# Interface substitutions in a minibinder against an ElaA family protein

The target is an ElaA family protein.

Target sequence: MNWKTLDFEQLTARELYLILRARSAVFVVEQSHVHLDPDGRDETGTHVFAAEDMSRSMPVLAYARIHEGDAEDPEVVVDKILTSPLRRGDGTAHALIERVLAVTAERWPGRRVRLTAPVSLRGFYEAFGFRKTEGPFLEHGMPYIGLTRKSRQPRETSGANNAQFAPGESATTYELL

Starting binder sequence: NDDDDGGRRYVDVDVLLASMRRKLQEVRDAAADGDDDDDAAKLARAERIVRRRLAALEILERDGDELVLVQ

Here is the predicted structure of the unmutated complex.
Amino acid sequence: MNWKTLDFEQLTARELYLILRARSAVFVVEQSHVHLDPDGRDETGTHVFAAEDMSRSMPVLAYARIHEGDAEDPEVVVDKILTSPLRRGDGTAHALIERVLAVTAERWPGRRVRLTAPVSLRGFYEAFGFRKTEGPFLEHGMPYIGLTRKSRQPRETSGANNAQFAPGESATTYELL
Amino acid sequence: NDDDDGGRRYVDVDVLLASMRRKLQEVRDAAADGDDDDDAAKLARAERIVRRRLAALEILERDGDELVLVQ
């Protein structure tokens, strides 16, 4: 499995096409959720994905998108988390999250990481040090929660920050991993 | 009267569970009655979606969590 971490401007047209095809196959088709999945946030995102070396119809096996925060919202946000139906229950999702966390630690050291996920995946994310900080929220028929992970190098406890959770924007973590 | 938390609307988890359990039975009944291969694939996907949602709702029921509706 070939892992890549690329900002939007670094993606080839073929890589972008294959990413969007995988997201459509999982979030639109498999989840039966009609929506415009390319949401205008891909152009400023960091794209983490695993692909086959061979040219095939659906070579993207795992994918996540990472957003750098800003001064008002300093948390790093991960969304569009998916694995191919061919790569579930086999450790691929674990490898994806390990890679994502390594990227965030290197690129944005000290930043909290936030994501949303179905309630049923709470235990999976807690194994990486995430904890539930928001929800549950019902979105498109599925209960979701917001989860946040502290930096591995806490210099001082900054007290509770109630970063605003926007459930409708983050309900893009796939229901199974 | 679900908006007492600054406009938030809450969902009754037990009502939603009952609704999802009925939906699951309807999908299974339709799948048992269907003869068309195209319909079989669509019904199998529908069943998986409903089962995943039901499993998540059962977690909320067990934990006693309040569920907020997002439009």
């Amino acid at each position: 499995m070939n892992w890549k971490t690329l900002d939007f401007e670094q993606l080839t047209a073929r890589e972008l096409y294959l990413i969007l095809r995988a997201r459509s196959a999982v979030f639109v088709v498999e989840q039966s959720h009609v929506h415009l999945d390319p949401d205008g946030r891909d152009e400023t995102g960091t794209h983490v994905f695993a692909a086959e070396d061979m040219s095939r119809s659906m070579p993207v096996l795992a994918y996540a998108r990472i957003h750098e925060g800003d001064a008002e919202d300093p948390e790093v946000v991960v969304d569009k988390i998916l694995t191919s139906p061919l790569r579930r229950g086999d450790g691929t999702a674990h490898a994806l999250i390990e890679r994502v966390l390594a990227v965030t630690a290197e690129r944005w050291p000290g930043r909290r990481v936030r994501l949303t996920a179905p309630v049923s995946l709470r235990g999976f994310y807690e194994a990486f040090g995430f904890r539930k900080t928001e929800g549950p929220f019902l979105e498109h028929g599925m209960p979701y929660i917001g989860l946040t992970r502290k930096s591995r190098q806490p210099r001082e406890t900054s007290g509770a920050n109630n970063a605003q959770f926007a459930p409708g924007e983050s309900a893009t973590t796939y229901e199974l991993l | 009267n679900d908006d007492d938390d600054g406009g938030r609307r809450y969902v009754d988890v037990d009502v939603l569970l009952a609704s999802m359990r009925r939906k699951l039975q309807e999908v299974r009944d339709a799948a048992a009655d269907g003869d068309d291969d195209d319909d079989a694939a669509k019904l199998a996907r529908a069943e998986r979606i409903v089962r995943r949602r039901l499993a998540a709702l059962e977690i909320l029921e067990r934990d006693g969590d309040e569920l907020v509706l997002v439009q």

Every structure and every effect on binding described here is predicted by computation, not measured.

## Helix 2, the following loop and strand 2

Ala56Gln, in helix 2 of the binder, scores far below the starting design. Alanine rests against target Pro143. Glutamine extends to target Val119, Ser120 and Met142 as well, hydrogen bonding to Ser120 and to the backbone at Val119 and Ser120. Elsewhere, binder Arg45 leaves target Glu30 and binder Ile49 meets target Ser32. The longer side chain may disturb how the helix sits, at a cost that its new contacts do not repay.

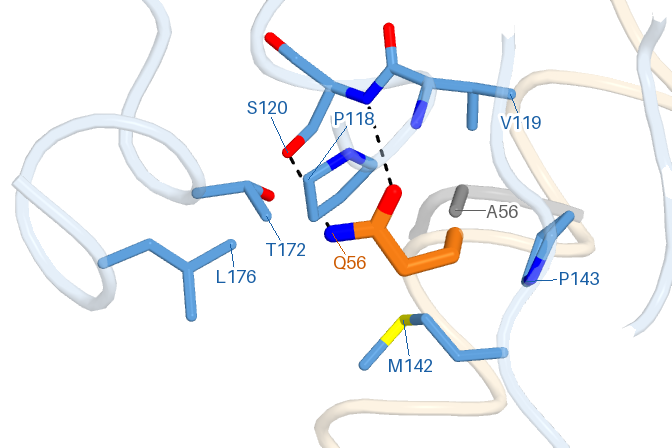
Ala56Gln, with the old side chain in gray, the new one in orange, and target residues including Val119, Ser120, Met142 and Pro143 in blue. These views use one predicted model apiece and draw its polar contacts as dashes; only those that persist from model to model count as bonds in the text.

Glu66Asp ranks about level with the starting design, which remains the running best. Either acidic residue in this binder loop only grazes target Pro136. Shortening the side chain while keeping its charge appears to be tolerated, although binder Arg52 loses its salt bridge to target Glu175.

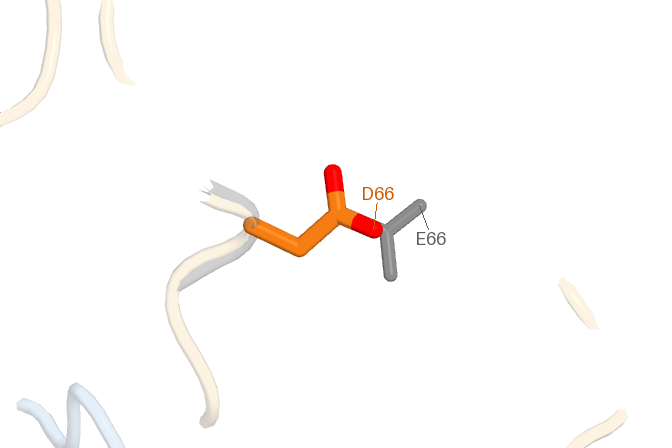
Glu66Asp in the binder loop, with no target residue near enough to be drawn.

With Val68Ser, in strand 2 of the binder, predicted binding is stronger, and this design becomes the running best. Both residues pair with the target through backbone hydrogen bonds to Pro136 and Leu138. Serine gives up valine's contact with target Phe137 but adds a side-chain hydrogen bond to the Pro136 backbone, while binder Leu67 reaches target Pro143. These gains may outweigh the losses at target Leu138, which is left without its packing against binder Val11 and Leu69 or its backbone bond to binder Val70.

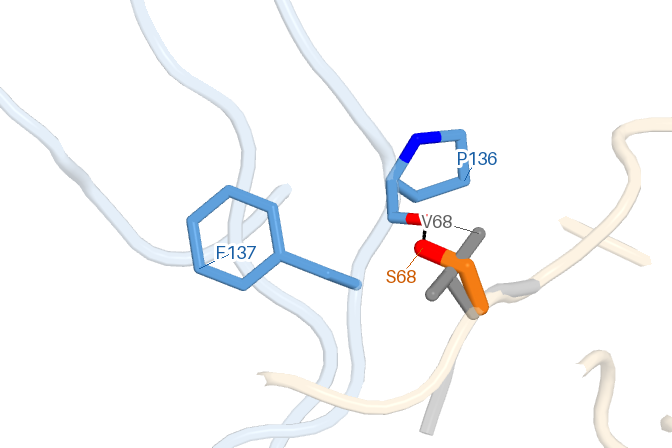
Val68Ser beside target Pro136 and Phe137.

Ser68Asp ranks far worse than the running best, and the binder can no longer be placed on the target with confidence. Serine's hydroxyl can donate a hydrogen bond to the backbone carbonyl of target Pro136, whereas a charged aspartate cannot. A carboxylate facing that oxygen would probably be unfavorable, a problem that the nonpolar valine does not pose. Ser68 is kept.

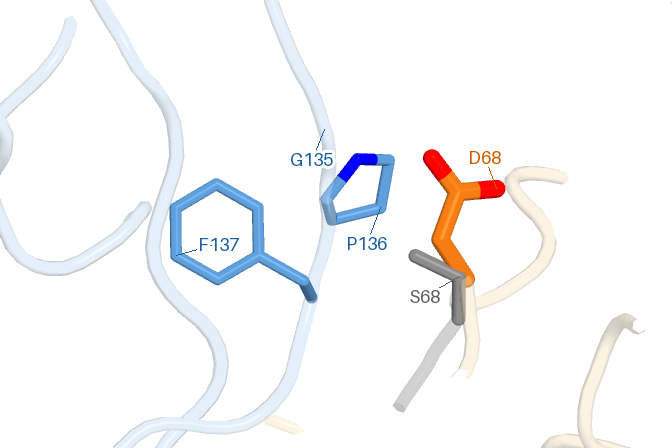
Ser68Asp with target Gly135, Pro136 and Phe137.

## Position 60 of helix 2

Leu60Phe makes the modelled interaction much weaker. In the running best, binder Leu60 fits against a nonpolar patch formed by target Val119, Pro136 and Pro143. The phenylalanine design has no reliable binding geometry, so its contacts cannot be compared. The ring is also hydrophobic, but it may be too broad and rigid for this space.

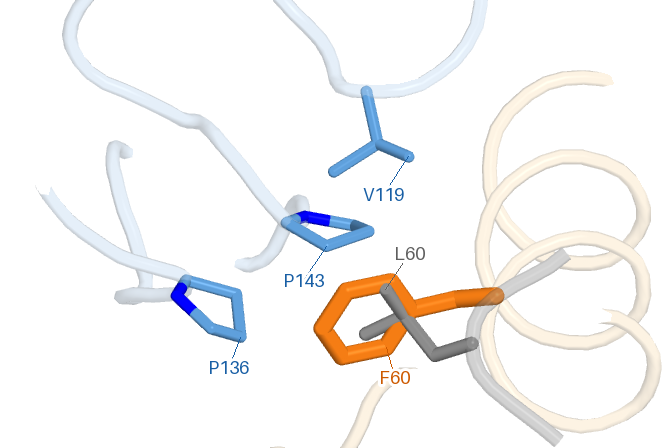
Leu60Phe among target Val119, Pro136 and Pro143.

Leu60Met also scores far below the running best and leaves the binder's placement uncertain. Methionine is flexible and close to leucine in volume, so excess bulk cannot be the whole explanation at this position. The patch of target Val119, Pro136 and Pro143 seems to favor leucine's branched shape in particular.

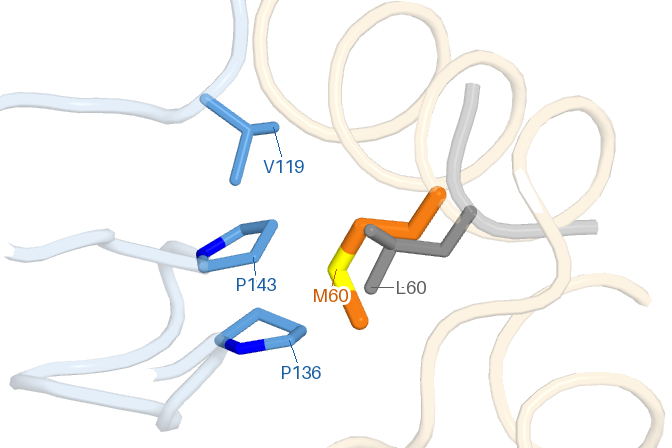
Leu60Met shown with target Val119, Pro136 and Pro143.

## The loop, the strand and the face of helix 2

Glu66Tyr gives much weaker predicted binding, and no dependable model of the complex. Binder Glu66 makes only glancing contact with target Pro136, so its contacts do not explain a loss this large. Since aspartate is tolerated here, either the missing negative charge or the added aromatic ring could be responsible.

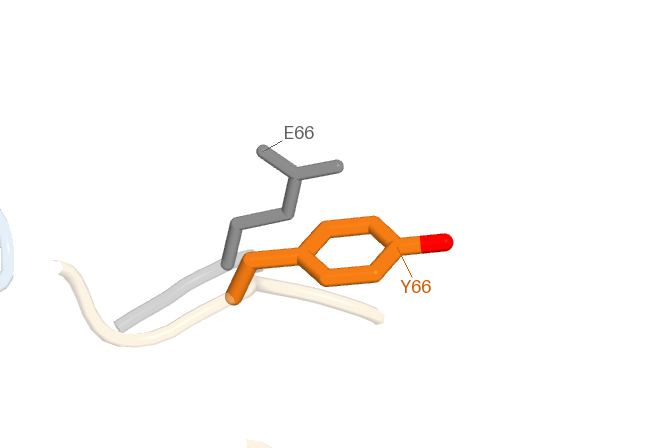
Glu66Tyr in the binder loop, with no target residue within drawing range.

Leu69Tyr leaves predicted binding essentially unchanged and is not carried forward. In the running best, this strand 2 leucine only brushes target Leu138, whereas tyrosine lies against it. Binder Arg52 gains a salt bridge to target Glu30 and binder Arg53 gains contact with target Met142, but the Ser68 side chain of the binder loses its bond to target Pro136. The gains and the loss may roughly cancel.

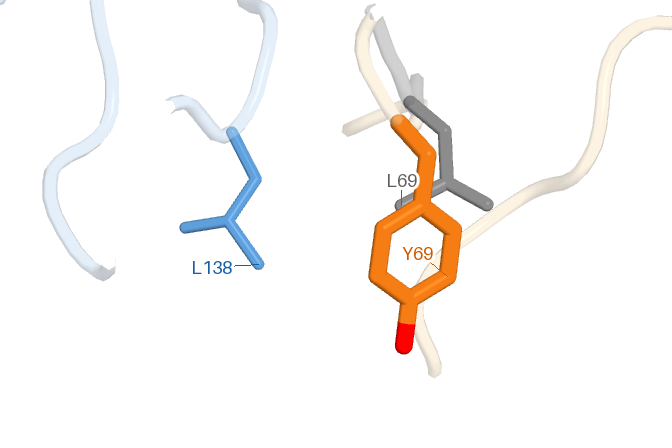
Leu69Tyr next to target Leu138.

The Ala56Leu design ranks far worse than the running best. Leucine keeps alanine's contact with target Pro143 and adds target Val119, Ser120 and Met142. Binder Arg53 now touches Met142 but loses target Gly141 and its hydrogen bond to the backbone of target His140. Binder Ser68 trades its side-chain bond to target Pro136 for contact with target Phe137. Because polar glutamine and nonpolar leucine both fare badly at position 56, size is the likely problem: alanine may let the helix lie close without disrupting nearby contacts.

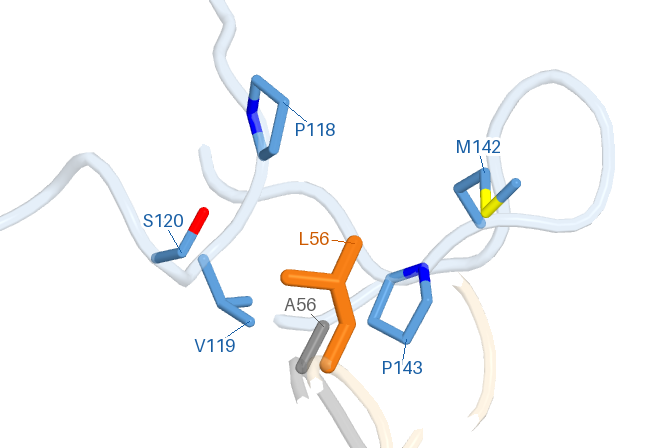
Ala56Leu with target Pro118, Val119, Ser120, Met142 and Pro143.

Ile49Met, earlier in helix 2, scores below the running best. Isoleucine lightly touches target Glu30, Gln31 and Ser32, and methionine keeps only faint contact with Gln31 and Ser32. So small a difference in contacts does not clearly account for the decline.

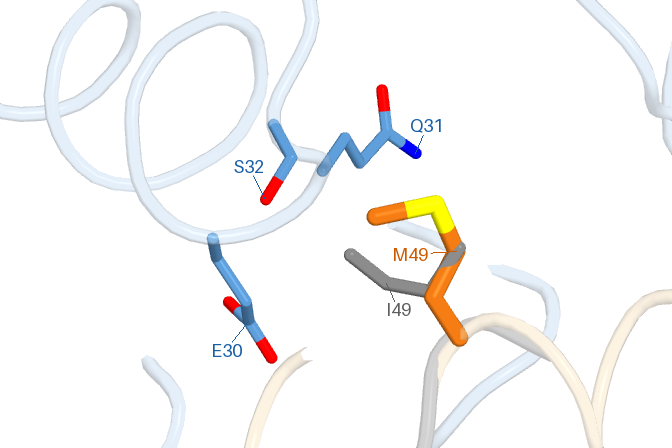
Ile49Met near target Glu30, Gln31 and Ser32.

With Glu66Met, the modelled interaction gets much weaker. Methionine, like glutamate, hardly reaches target Pro136. Although binder Arg52 gains a salt bridge to target Glu30, the side chains of binder Arg53 and Ser68 lose their hydrogen bonds to the target backbone at His140 and Pro136, respectively. Together with the aspartate and tyrosine designs, this suggests that an acidic residue at position 66 helps indirectly, perhaps by supporting the shape of the loop.

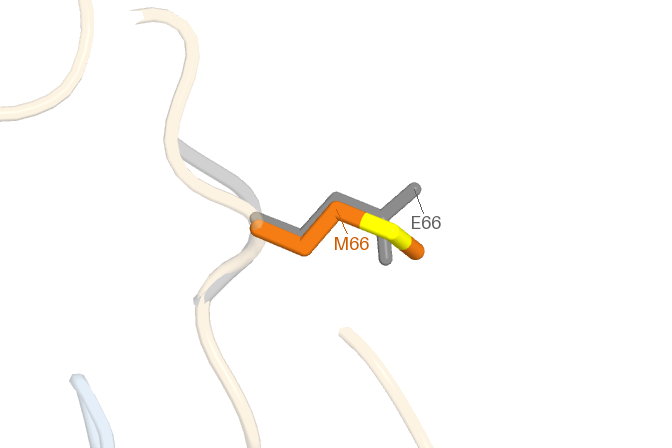
Glu66Met in the binder loop, too far from the target for any of its residues to be drawn.

## The end of helix 2 and the adjoining loop

Leu60Pro scores far below the running best, with no trustworthy placement of the binder. Proline lacks the reach that lets leucine touch target Val119, Pro136 and Pro143, and it has no backbone NH for a helical hydrogen bond. It may therefore distort helix 2 as well as remove the fit that phenylalanine and methionine also seem unable to reproduce.

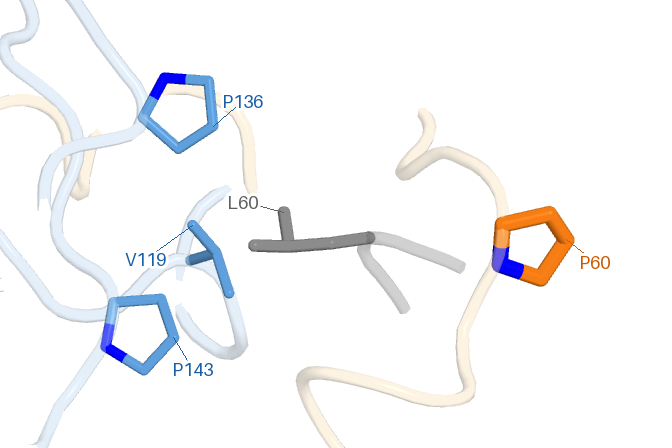
Leu60Pro, with the variant superimposed on the earlier design's pose beside target Val119, Pro136 and Pro143.

Predicted binding is much weaker with Ile59Gln, and the arrangement of the complex becomes uncertain. Binder Ile59 lies against target Ser120. Glutamine could in principle hydrogen bond to a serine, but the result suggests that compact nonpolar packing is worth more here than a flexible polar group.

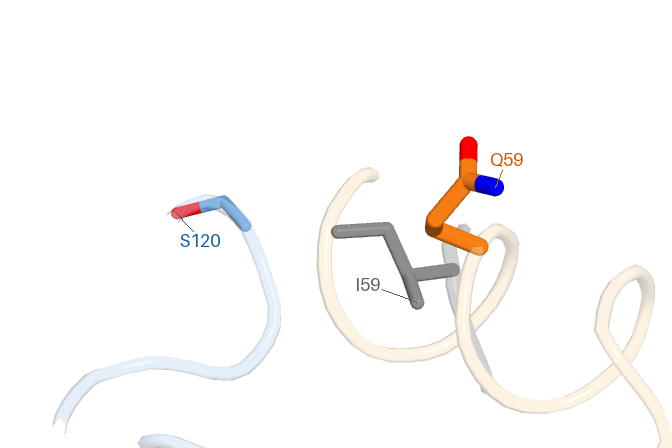
Ile59Gln beside target Ser120.

Leu57Trp ranks far worse than the running best and yields no well-defined complex. Binder Leu57 sits against target Pro143, which is also contacted by binder Ala56, Leu60 and Leu67. The large indole ring probably cannot join this cluster without displacing its neighbors.

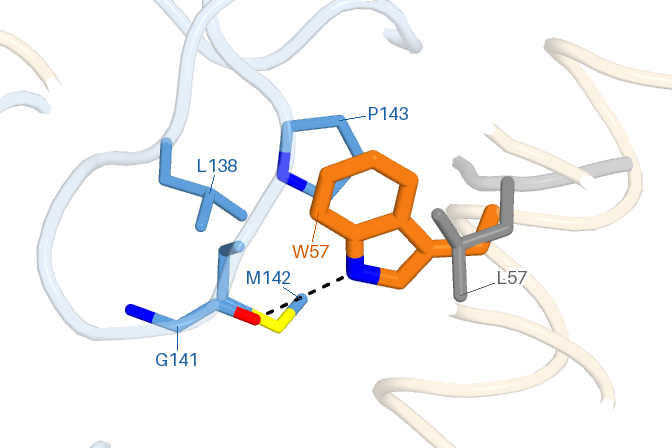
Leu57Trp with target Leu138, Gly141, Met142 and Pro143.

Asp65Asn makes the modelled interaction much weaker and leaves the binding mode unresolved. Binder Asp65, in the loop, rests on target Pro136 and forms no salt bridge with the target. Asparagine is nearly the same size, so this contact does not explain the result. As at position 66, the negative charge may matter to the binder's own conformation.

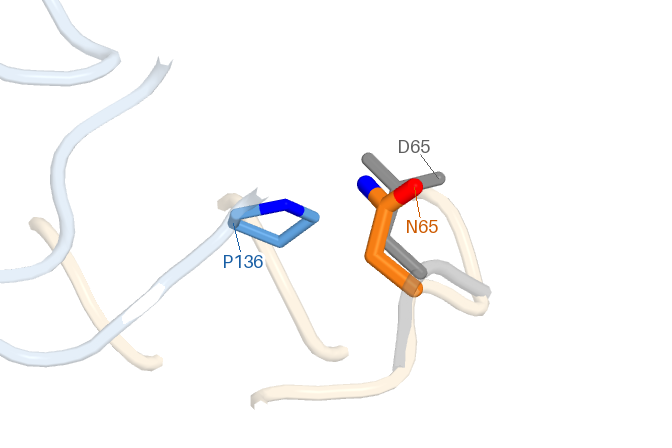
Asp65Asn next to target Pro136.

## Positions 52 and 53 of helix 2

Arg52Val scores above the running best and is carried forward together with Val68Ser. Arginine touches target Glu175 and forms a salt bridge with it, whereas valine packs against target Thr172, Glu175 and Leu176. Binder Arg51 takes over the salt bridge, binder Arg48 also contacts Glu175, and binder Arg53 adds a hydrogen bond to the backbone of target Gln31. The likely benefit is that a short nonpolar side chain fits against this target helix while a neighboring arginine maintains the charge pairing.

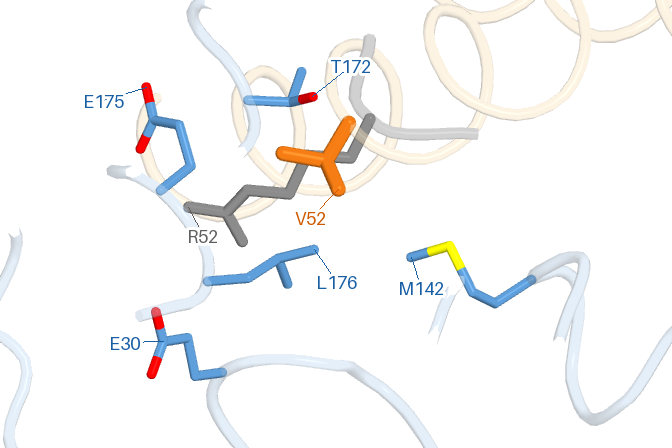
Arg52Val with target Glu30, Met142, Thr172, Glu175 and Leu176.

Arg53His ranks far worse than the new running best, and the binder adopts a different pose. Arginine hydrogen bonds to the target backbone at Gln31 and His140 while lying along target Gly141 and Met142. Histidine instead contacts target Pro118, Ser120, Met142, Pro143 and Leu176. Its shorter side chain probably cannot bridge the same backbone groups.

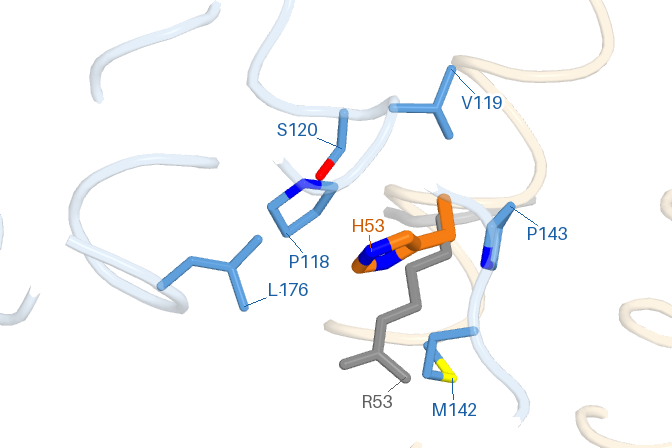
Arg53His, with the old binder superimposed on the new pose, near target residues including Pro118, Ser120, Met142, Pro143 and Leu176.

With Arg53Tyr, predicted binding is again much weaker and the binder is repositioned. Tyrosine lies against target Pro118, Val119, Met142 and Pro143, without arginine's bonds to target Gln31 and His140. Both ring substitutions suggest that arginine's reach and charged, hydrogen-donating tip help to set the binder's orientation.

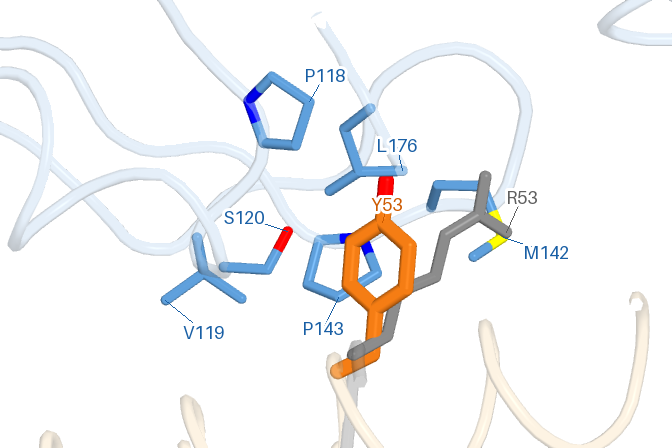
Arg53Tyr, with the old binder superimposed on the new pose, near target residues including Pro118, Val119, Met142 and Pro143.

## The interface as a whole

The best design overall is Arg52Val/Val68Ser. It ranks better than the starting design, and its interface is predicted with confidence.

Final binder sequence: NDDDDGGRRYVDVDVLLASMRRKLQEVRDAAADGDDDDDAAKLARAERIVRVRLAALEILERDGDELSLVQ

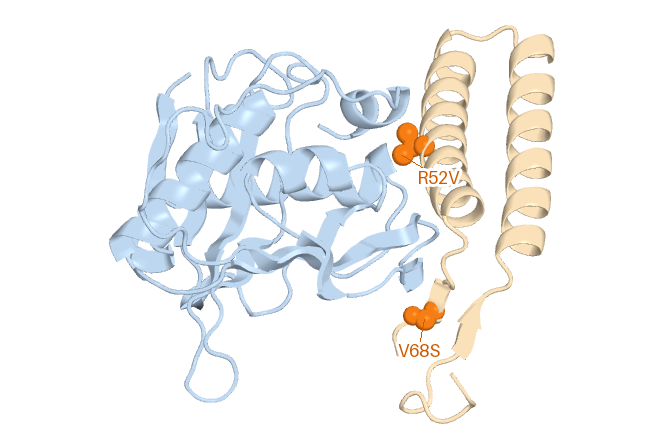
The whole final complex, with the target in pale blue, the binder in pale orange and the substituted side chains, Val52 and Ser68, as orange spheres.

The predictions favor a binder that presents a closely fitted helix and a short pairing strand to this target. On the helix, Ala56, Leu57, Ile59 and Leu60 cover the surface formed by target Val119, Ser120, Pro136 and Pro143, with a very small side chain preferred at 56 and branched aliphatic ones at the others. Isoleucine is preferred to methionine at 49. Valine at 52 suits the target helix bearing Thr172 and Leu176, with binder Arg51 pairing with target Glu175, and arginine at 53 reaches the target backbone at Gln31 and His140.

On the strand, the predictions favor backbone pairing with target Pro136 and Leu138, with a small hydrogen-bond donor, serine, at binder position 68. Position 69 accepts leucine or tyrosine. The preceding loop does best with acidic residues: aspartate at 65, and glutamate or aspartate at 66.

The binder substitutions to avoid are larger residues at 56 or 57, glutamine at 59, departures from leucine's shape at 60, rings at 53, aspartate at 68, and loss of charge at 65 or 66. Added contacts alone do not ensure stronger predicted binding, especially when hydrogen bonds to the target backbone are lost in exchange.